A tyrosine on an exposed strand, flanked by helices, marks this site on a response regulator receiver domain-containing protein from Dyadobacter. The binder is an 85-residue miniprotein.

Target sequence, possibly one domain of the protein: MRILIADDNMTLLGSLAGLVSSFGGVEIISQHTNGQQVLDALESDPTIDLVVSDLQMPVMDGIELTLRLKELFPTVKICLLTASDQIETIKEAMHAGVDGYLLKNADRGELETAMNMIVSGNKFYSPEVLTLLANDPIK

Starting binder sequence: SPPDIEFTYEVEYKAVYDEDGGKHLVIVLVKVKDKDGKYELKFGYRERVPKDYLENEEARKELEEKMEKIIRALAKFEFVVIPNQ

The two are predicted to dock like this:
């Protein structure tokens, strides 16, 4: 799979790049620090399978990026990898149409599994995210 | 609140090895369809299970109950909330 990664924290971006480069069949095409840079890169390369992005970024955050991706590049999957476990943020991301929502405490095995499942046409979530959704009263 | 929805689901469990020292993990893969066949949802998550999971009926029942709560919440969101906004 051919991927883009995004995080405004350069240390975390580098750590993510090192981690996902160890996965079989993954090629990191480019690395970015905001959602607008991701969109600009996709205009140049329509063969990207997956974006792995942080949620909180300057210029364009991961939720706005998701909305723009689903409108402009509907075949591109997106997985948010974020520290945010707030139920309203999770629901907003789901409304935007994310293909995955992982907390940053995900280990190597969970991230690799999530990426493979998402590209295969499944949504994938951290279990903590699903527990929050299951316990949230839907009005 | 949104009315309760009717849905069917199929589940597959795939055992995975835990890098933290051999604890048992499963990938839960779920396919959900609403009663009318208009909507479909495929999703997965990783769950930690007791080492005696295969022999422990109470642990399996708890996992299934948790899974059914998750499926109901996601189906309400994906089949009712999102399409009506």
């Amino acid at each position: 799979m051919r991927i883009l990664i995004a995080d405004d924290n350069m240390t975390l971006l580098g750590s993510l790049a090192g981690l996902v480069s160890s996965f079989g069949g993954v090629e990191i095409i480019s690395q970015h620090t905001n959602g607008q840079q991701v969109l600009d890169a996709l205009e140049s390369d329509p063969t990207i399978d997956l974006v792995v992005s942080d949620l909180q970024m300057p210029v364009m955050d991961g939720i706005e990026l998701t909305l723009r991706l689903k409108e402009l590049f509907p075949t591109v999957k997106i997985c948010l990898l974020t520290a945010s476990d707030q139920i309203e943020t999770i629901k907003e991301a789901m409304h935007a149409g994310v293909d995955g929502y992982l907390l940053k405490n995900a280990d190597r095995g969970e991230l690799e599994t999530a990426m493979n499942m998402i590209v295969s046409g499944n949504k994938f979530y951290s279990p903590e995210v699903l527990t929050l959704l299951a316990n949230d009263p839907i009005k | 609140s949104p009315p309760d929805i009717e849905f069917t689901y199929e589940v597959e469990y795939k055992a995975v090895y835990d890098e933290d020292g051999g604890k048992h993990l499963v990938i839960v893969l779920v396919k959900v369809k609403d009663k009318d066949g208009k909507y479909e949802l495929k999703f997965g998550y990783r769950e930690r299970v007791p080492k005696d999971y295969l022999e422990n009926e109470e642990a399996r029942k708890e996992l299934e109950e948790k899974m059914e709560k998750i499926i109901r919440a996601l189906a309400k969101f994906e089949f009712v909330v999102i399409p009506n906004q």

All structures and binding changes here are computed from each variant's modelled interface, not measured. Residues numbered up to 85 below are the binder's, and higher numbers are the target's.

The tyrosine is Y125. The binder's third strand runs beside it, with K42 and G44 making backbone hydrogen bonds to the target's K123–Y125 strand, while the binder's helix lies against target M94, L130 and A134. Each candidate is built from the template, meaning the best design so far, which is initially the starting binder.

Problem: What does L41->E/I70->S do to predicted binding?

Solution: The candidate is predicted to bind far worse. In the template, strand residue L41 rests against target K123, and helix residue I70 against L130. The candidate cannot be placed reliably on the target. Losing two nonpolar contacts is a plausible cause, but neither replacement can be singled out.

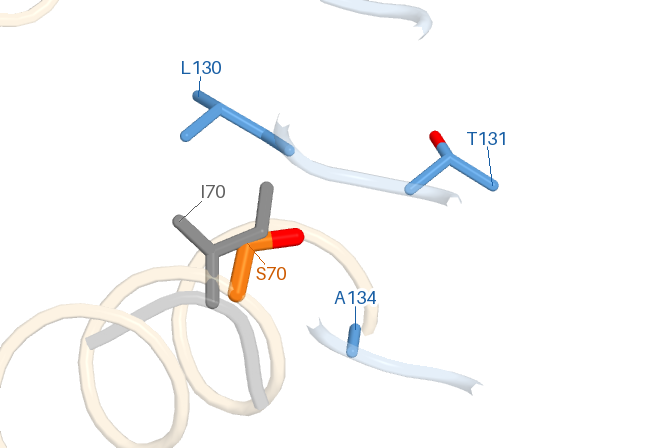
I70->S near target L130, T131 and A134, with the old side chain gray, the new one orange and target residues blue. Here and below, any dashes link polar atoms that lie close in one sampled model; the text follows the consensus of the predictions, so the two can differ.

Problem: How does F43->D, in the third strand, compare with the template?

Solution: It underperforms badly in silico. F43 lies against target K123 and Y125, and with aspartate there is no dependable bound arrangement. A short, charged side chain probably cannot replace the ring's broad nonpolar surface, even with a lysine nearby.

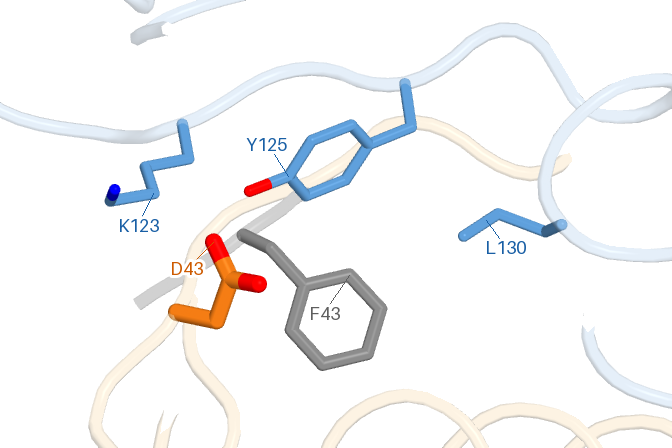
F43->D beside target K123, Y125 and L130.

Problem: What is expected of S1->V/Y45->W/R46->H?

Solution: This is expected to be a weaker binder. W45 keeps the contact with target L130 and adds P127, while terminal V1 has no stable partner. H46 meets E110 and F124 and hydrogen bonds to T113, but arginine's salt bridges to D107 and E110 are gone. The added contacts may not repay the lost charge pairing.

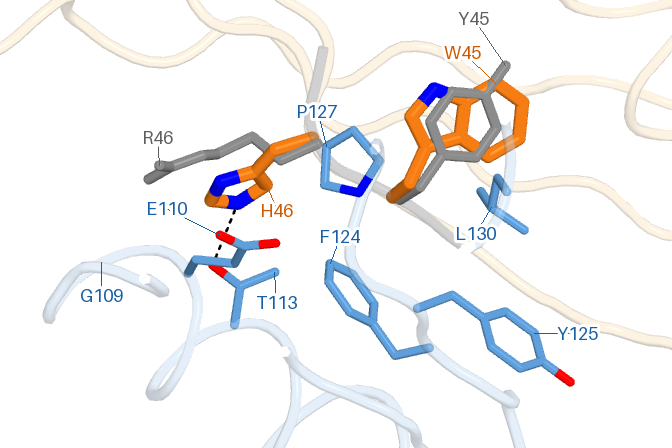
R46->H and Y45->W among target E110, T113, F124, P127 and L130.

Problem: How does S1->K/F43->V/F77->S fare?

Solution: The combination is predicted to be strongly deleterious. V43 still reaches target Y125 but not K123, and S77 gives up the helix's contacts with K91 and M94. K1 finds no lasting partner. The binder's tail also leaves H95, and R46 loses its salt bridge to E110. Shrinking two aromatic side chains likely removes too much packing.

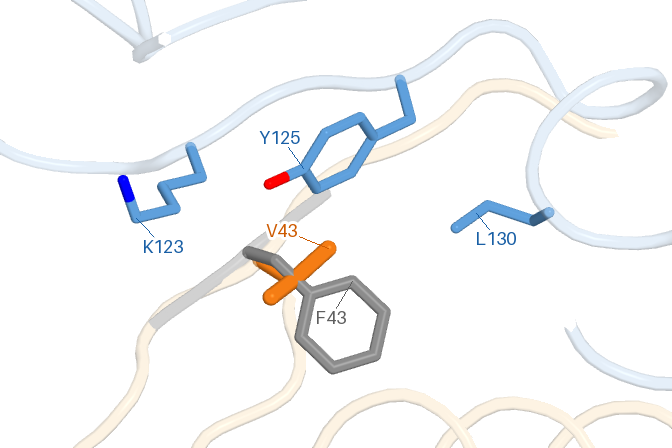
F43->V with target K123, Y125 and L130.

Problem: What follows from S1->N/G44->I/E78->A?

Solution: Predicted binding is far worse. In the template, G44 pairs with the backbone of target K123 and Y125, whereas S1 and helix residue E78 only graze the target. The candidate has no reliable placement. Branched isoleucine may crowd the paired strands, although its effect is not isolated.

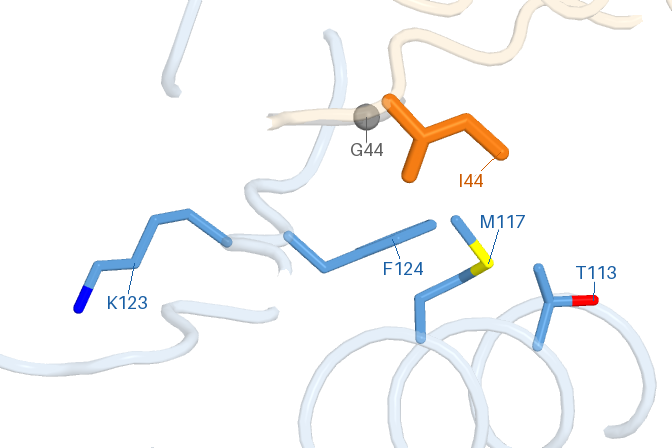
G44->I facing target T113, M117, K123 and F124.

Problem: Where does F7->I/Y45->N rank against the template?

Solution: It underperforms by a wide margin in silico. N45 still touches target L130, and position 7, in the first strand, has no regular target contact before or after. F43 gains L130 and R46 gains G109, but the I27–T113 and L74–L130 contacts and the R46–E110 salt bridge disappear. Asparagine's poor fit to strands, or altered packing within the binder around I7, could be responsible.

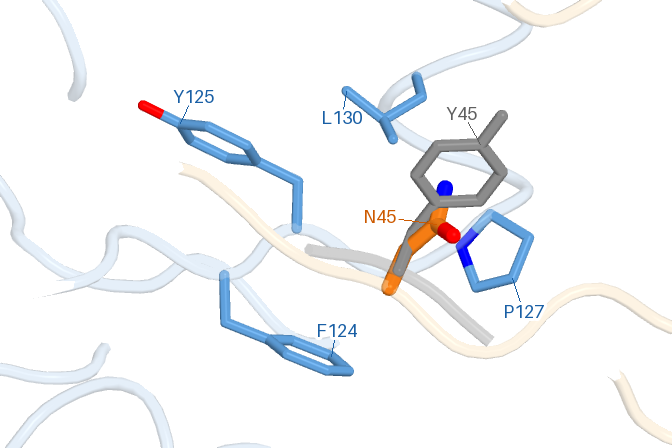
Y45->N near target F124, Y125, P127 and L130.

Problem: What is the effect of F43->L/Y45->F?

Solution: A much weaker binder is expected. L43 retains target K123 and Y125, and F45 retains L130, so the local contacts do not explain the drop. Farther away, I27 gains M117, but the R46–E110 salt bridge and the tail's contacts with H95 are lost. Even conservative replacements may shift how the binder sits.

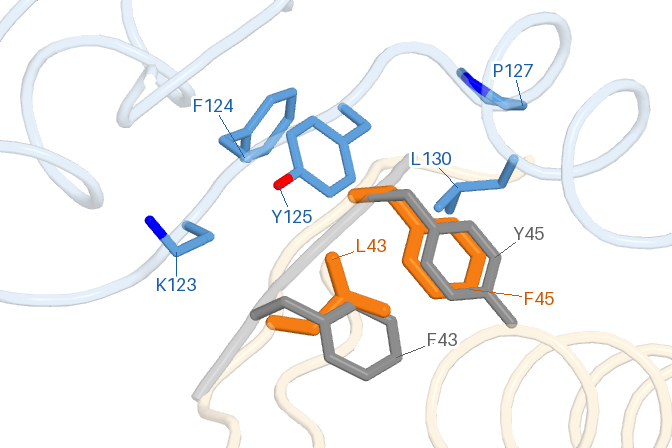
F43->L and Y45->F along target K123, F124, Y125, P127 and L130.

Problem: How does Y45->T fare?

Solution: It outperforms the template in silico and takes its place. T45 preserves the contact with target L130 and adds a hydrogen bond to the Y125 backbone. Threonine suits strands and holds its hydroxyl near the main chain, a combination that tyrosine, tryptophan, phenylalanine and asparagine lack, which may explain the gain. Elsewhere, K23 pairs with D107, F43 reaches L130 and R46 reaches G109, while the R46–E110 salt bridge and A73–A134 packing fade.

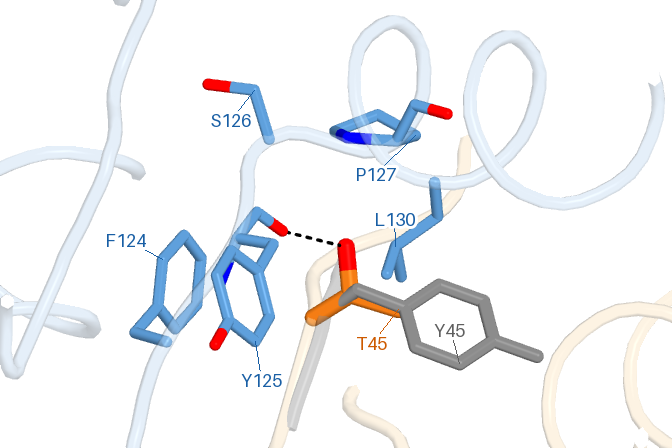
Y45->T beside target F124, Y125, S126, P127 and L130.

Problem: What does G44->W/R46->H do?

Solution: The pair is predicted to be highly deleterious. W44 keeps the backbone pairing and adds contacts with target M117, N122 and F124. H46 hydrogen bonds to E110, but the salt bridges from positions 46 and 23 to D107 vanish. Lost charge pairing, bulk at position 44, or both may outweigh the extra surface.

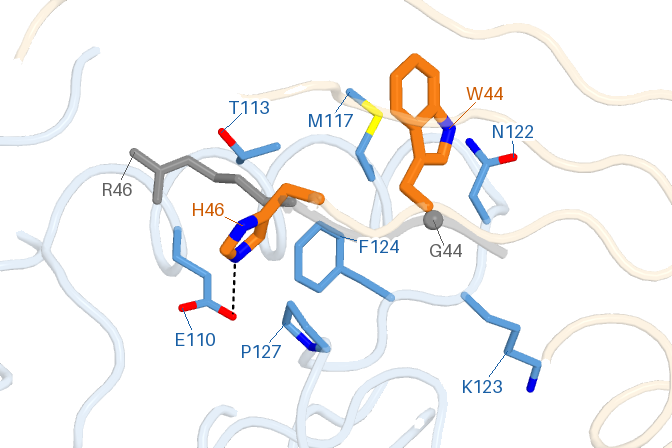
R46->H and G44->W with target E110, M117, N122, F124 and P127.

Problem: How does R46->W/I70->Y compare?

Solution: It is predicted to bind much worse. W46 spreads over target L102, A106, E110, F124, S126 and P127 but cannot form arginine's salt bridge to D107. Y70 keeps L130 and adds a hydrogen bond to T131. Binder R48 takes up D107 and E110, while P2, K42 and Q85 lose packing. The contacts give no clear explanation, though two larger rings may disturb the overall fit.

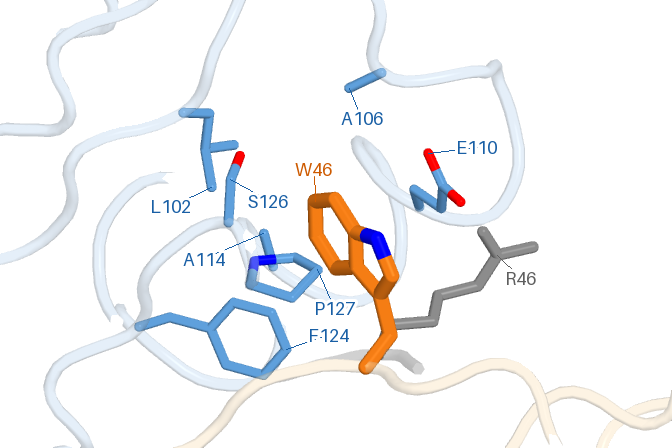
R46->W amid target L102, A106, E110, F124, S126 and P127.

Problem: What is expected of P2->L/K69->R/Q85->N?

Solution: The set is predicted to be neutral, and the template stays. At the binder's ends, position 2 loosens from target I138 and K139, and position 85 from H95. R69 only brushes A134, as lysine does, while A73 regains that residue. These peripheral contacts seem to matter little.

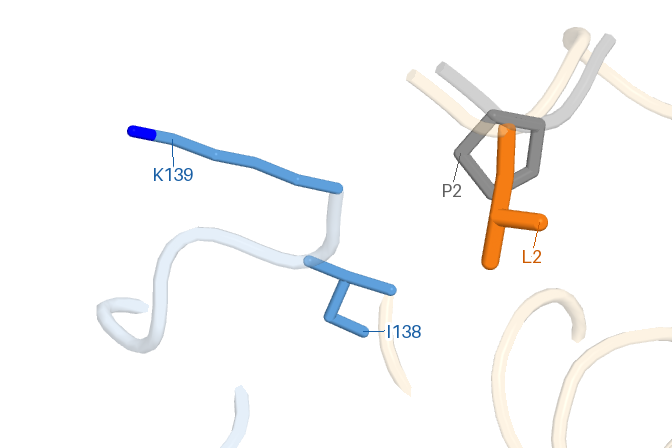
P2->L near target I138 and K139.

Problem: Where does T45->Y/A73->H rank?

Solution: This candidate underperforms heavily in silico. In the helix, H73 reaches farther than alanine, hydrogen bonding to the backbone of target L133 and D136. Y45 keeps L130 but forfeits the bond to the Y125 backbone, and the K23–D107 salt bridge also goes. The result fits a preference for threonine at 45, although H73 may carry its own cost.

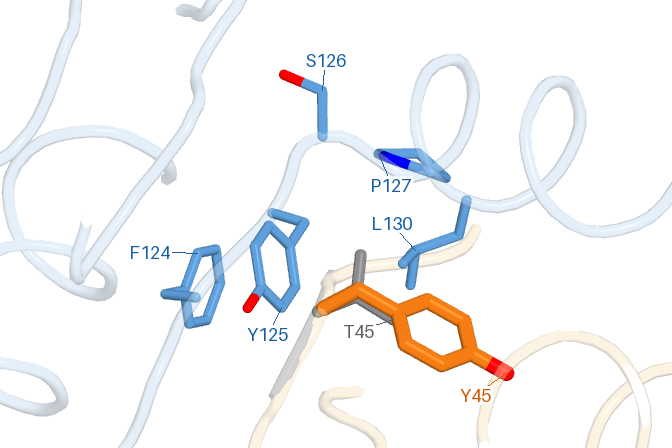
T45->Y beside target F124, Y125, S126, P127 and L130.

Problem: What follows from G21->N?

Solution: The replacement is predicted to be deleterious. Loop residue G21 has no consistent target contact, and asparagine only skims D107. Meanwhile, the K23–D107 salt bridge and the L74–L130 and Q85–H95 contacts are lost. Replacing flexible glycine may reshape the loop with little in return here.

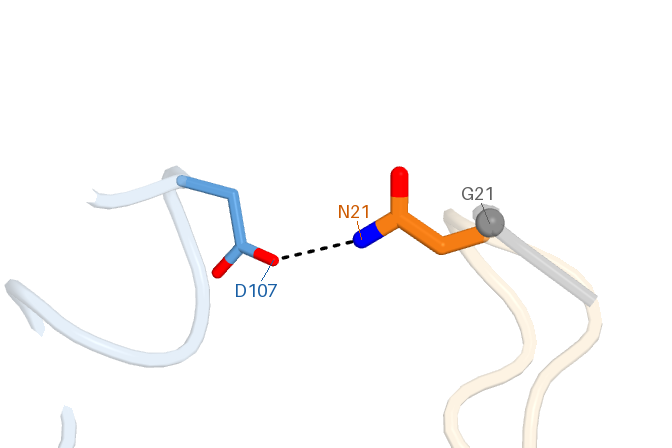
G21->N near target D107.

Problem: What follows from G21->N/L25->Y?

Solution: The pair is predicted to bind better, and both replacements enter the template. In the second strand, where L25 has no steady partner, Y25 hydrogen bonds to target D107, and N21 now does too. D20 gains a salt bridge to R108, while the K23–D107, P2–K139 and R46–T113 contacts lapse. Since N21 alone underperforms, Y25 makes the difference, perhaps by helping position the loop. Whether Y25 needs N21 is untested.

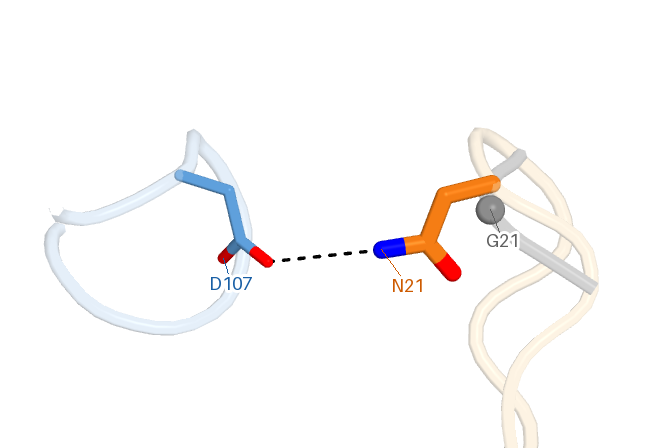
G21->N with target D107.

Problem: How does P3->D/K76->Y/F77->I fare?

Solution: It is expected to be a stronger binder and becomes the template. In the helix, K76 scarcely reaches target I138, whereas Y76 leans against K139. I77 gives up K91 but keeps M94, and neighbouring E78 gains a salt bridge to K123. Position 3 has no stable contact either way. The helix may sit more comfortably, but no single replacement can take the credit.

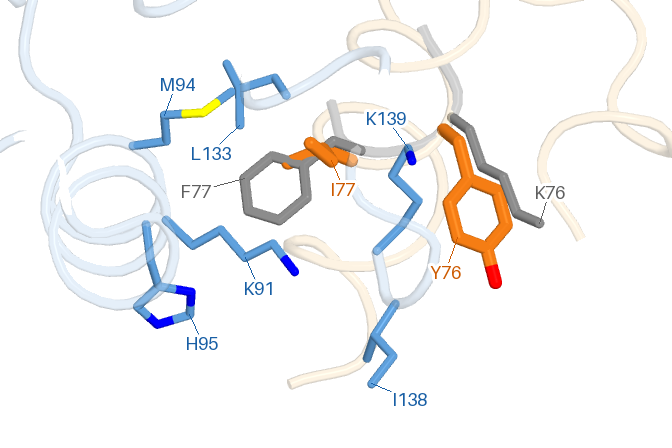
F77->I and K76->Y among target K91, M94, H95, L133, I138 and K139.

Problem: What is the effect of K42->R/G44->F/I82->S?

Solution: The candidate is predicted to bind far worse. Backbone pairing survives, and F44 adds contacts with target T113, M117, N122 and F124. However, R42 loses N122, and S82 trades the tail's packing against M94 and H95 for a hydrogen bond to H95. The L74–Y125, I77–M94 and E78–K123 contacts also go, suggesting that bulk at 44 or a looser tail displaces the helix.

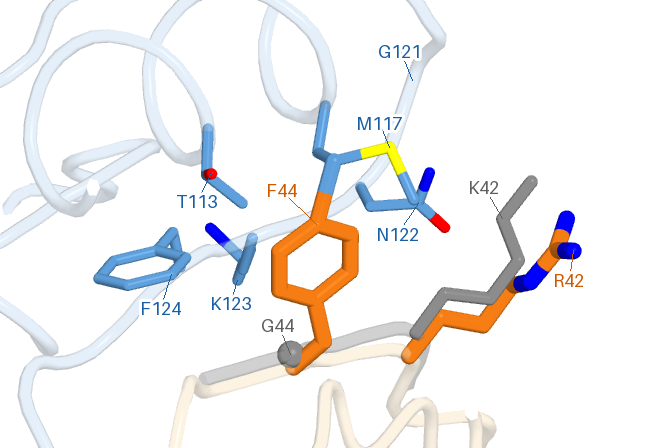
G44->F and K42->R facing target T113, M117, G121, N122, K123 and F124.

The best design overall carries P3->D/G21->N/L25->Y/Y45->T/K76->Y/F77->I. It is predicted to bind far better than the start, and its interface is modelled with confidence.

Final binder sequence: SPDDIEFTYEVEYKAVYDEDNGKHYVIVLVKVKDKDGKYELKFGTRERVPKDYLENEEARKELEEKMEKIIRALAYIEFVVIPNQ

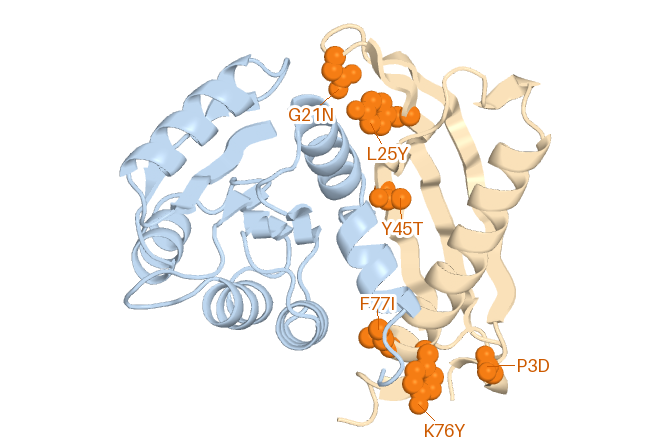
The final complex, with the target pale blue, the binder pale orange and side chains that differ from the start as orange spheres.

The predictions favor a binder that pairs a strand with target K123–Y125 through positions 42 and 44. Along that strand they prefer phenylalanine at 43 to cover K123, Y125 and L130, glycine at 44, threonine at 45 to bond to the Y125 backbone, and arginine at 46 beside acidic D107 and E110. Hydrogen bond donors near D107 also appear useful, particularly tyrosine at 25 in company with N21. The favored helix and tail present nonpolar side chains, with I70 and L74 on target L130 and I77 and I82 on M94, while Y76 meets K139 and E78 pairs with K123.

The predictions disfavor aspartate at 43 and asparagine at 21 without Y25. With less certainty, because these replacements come in combinations, they also disfavor bulk at 44, smaller side chains at 43, rings at 46 and serine at the nonpolar positions. Extra contacts from a larger side chain do not by themselves mean better predicted binding.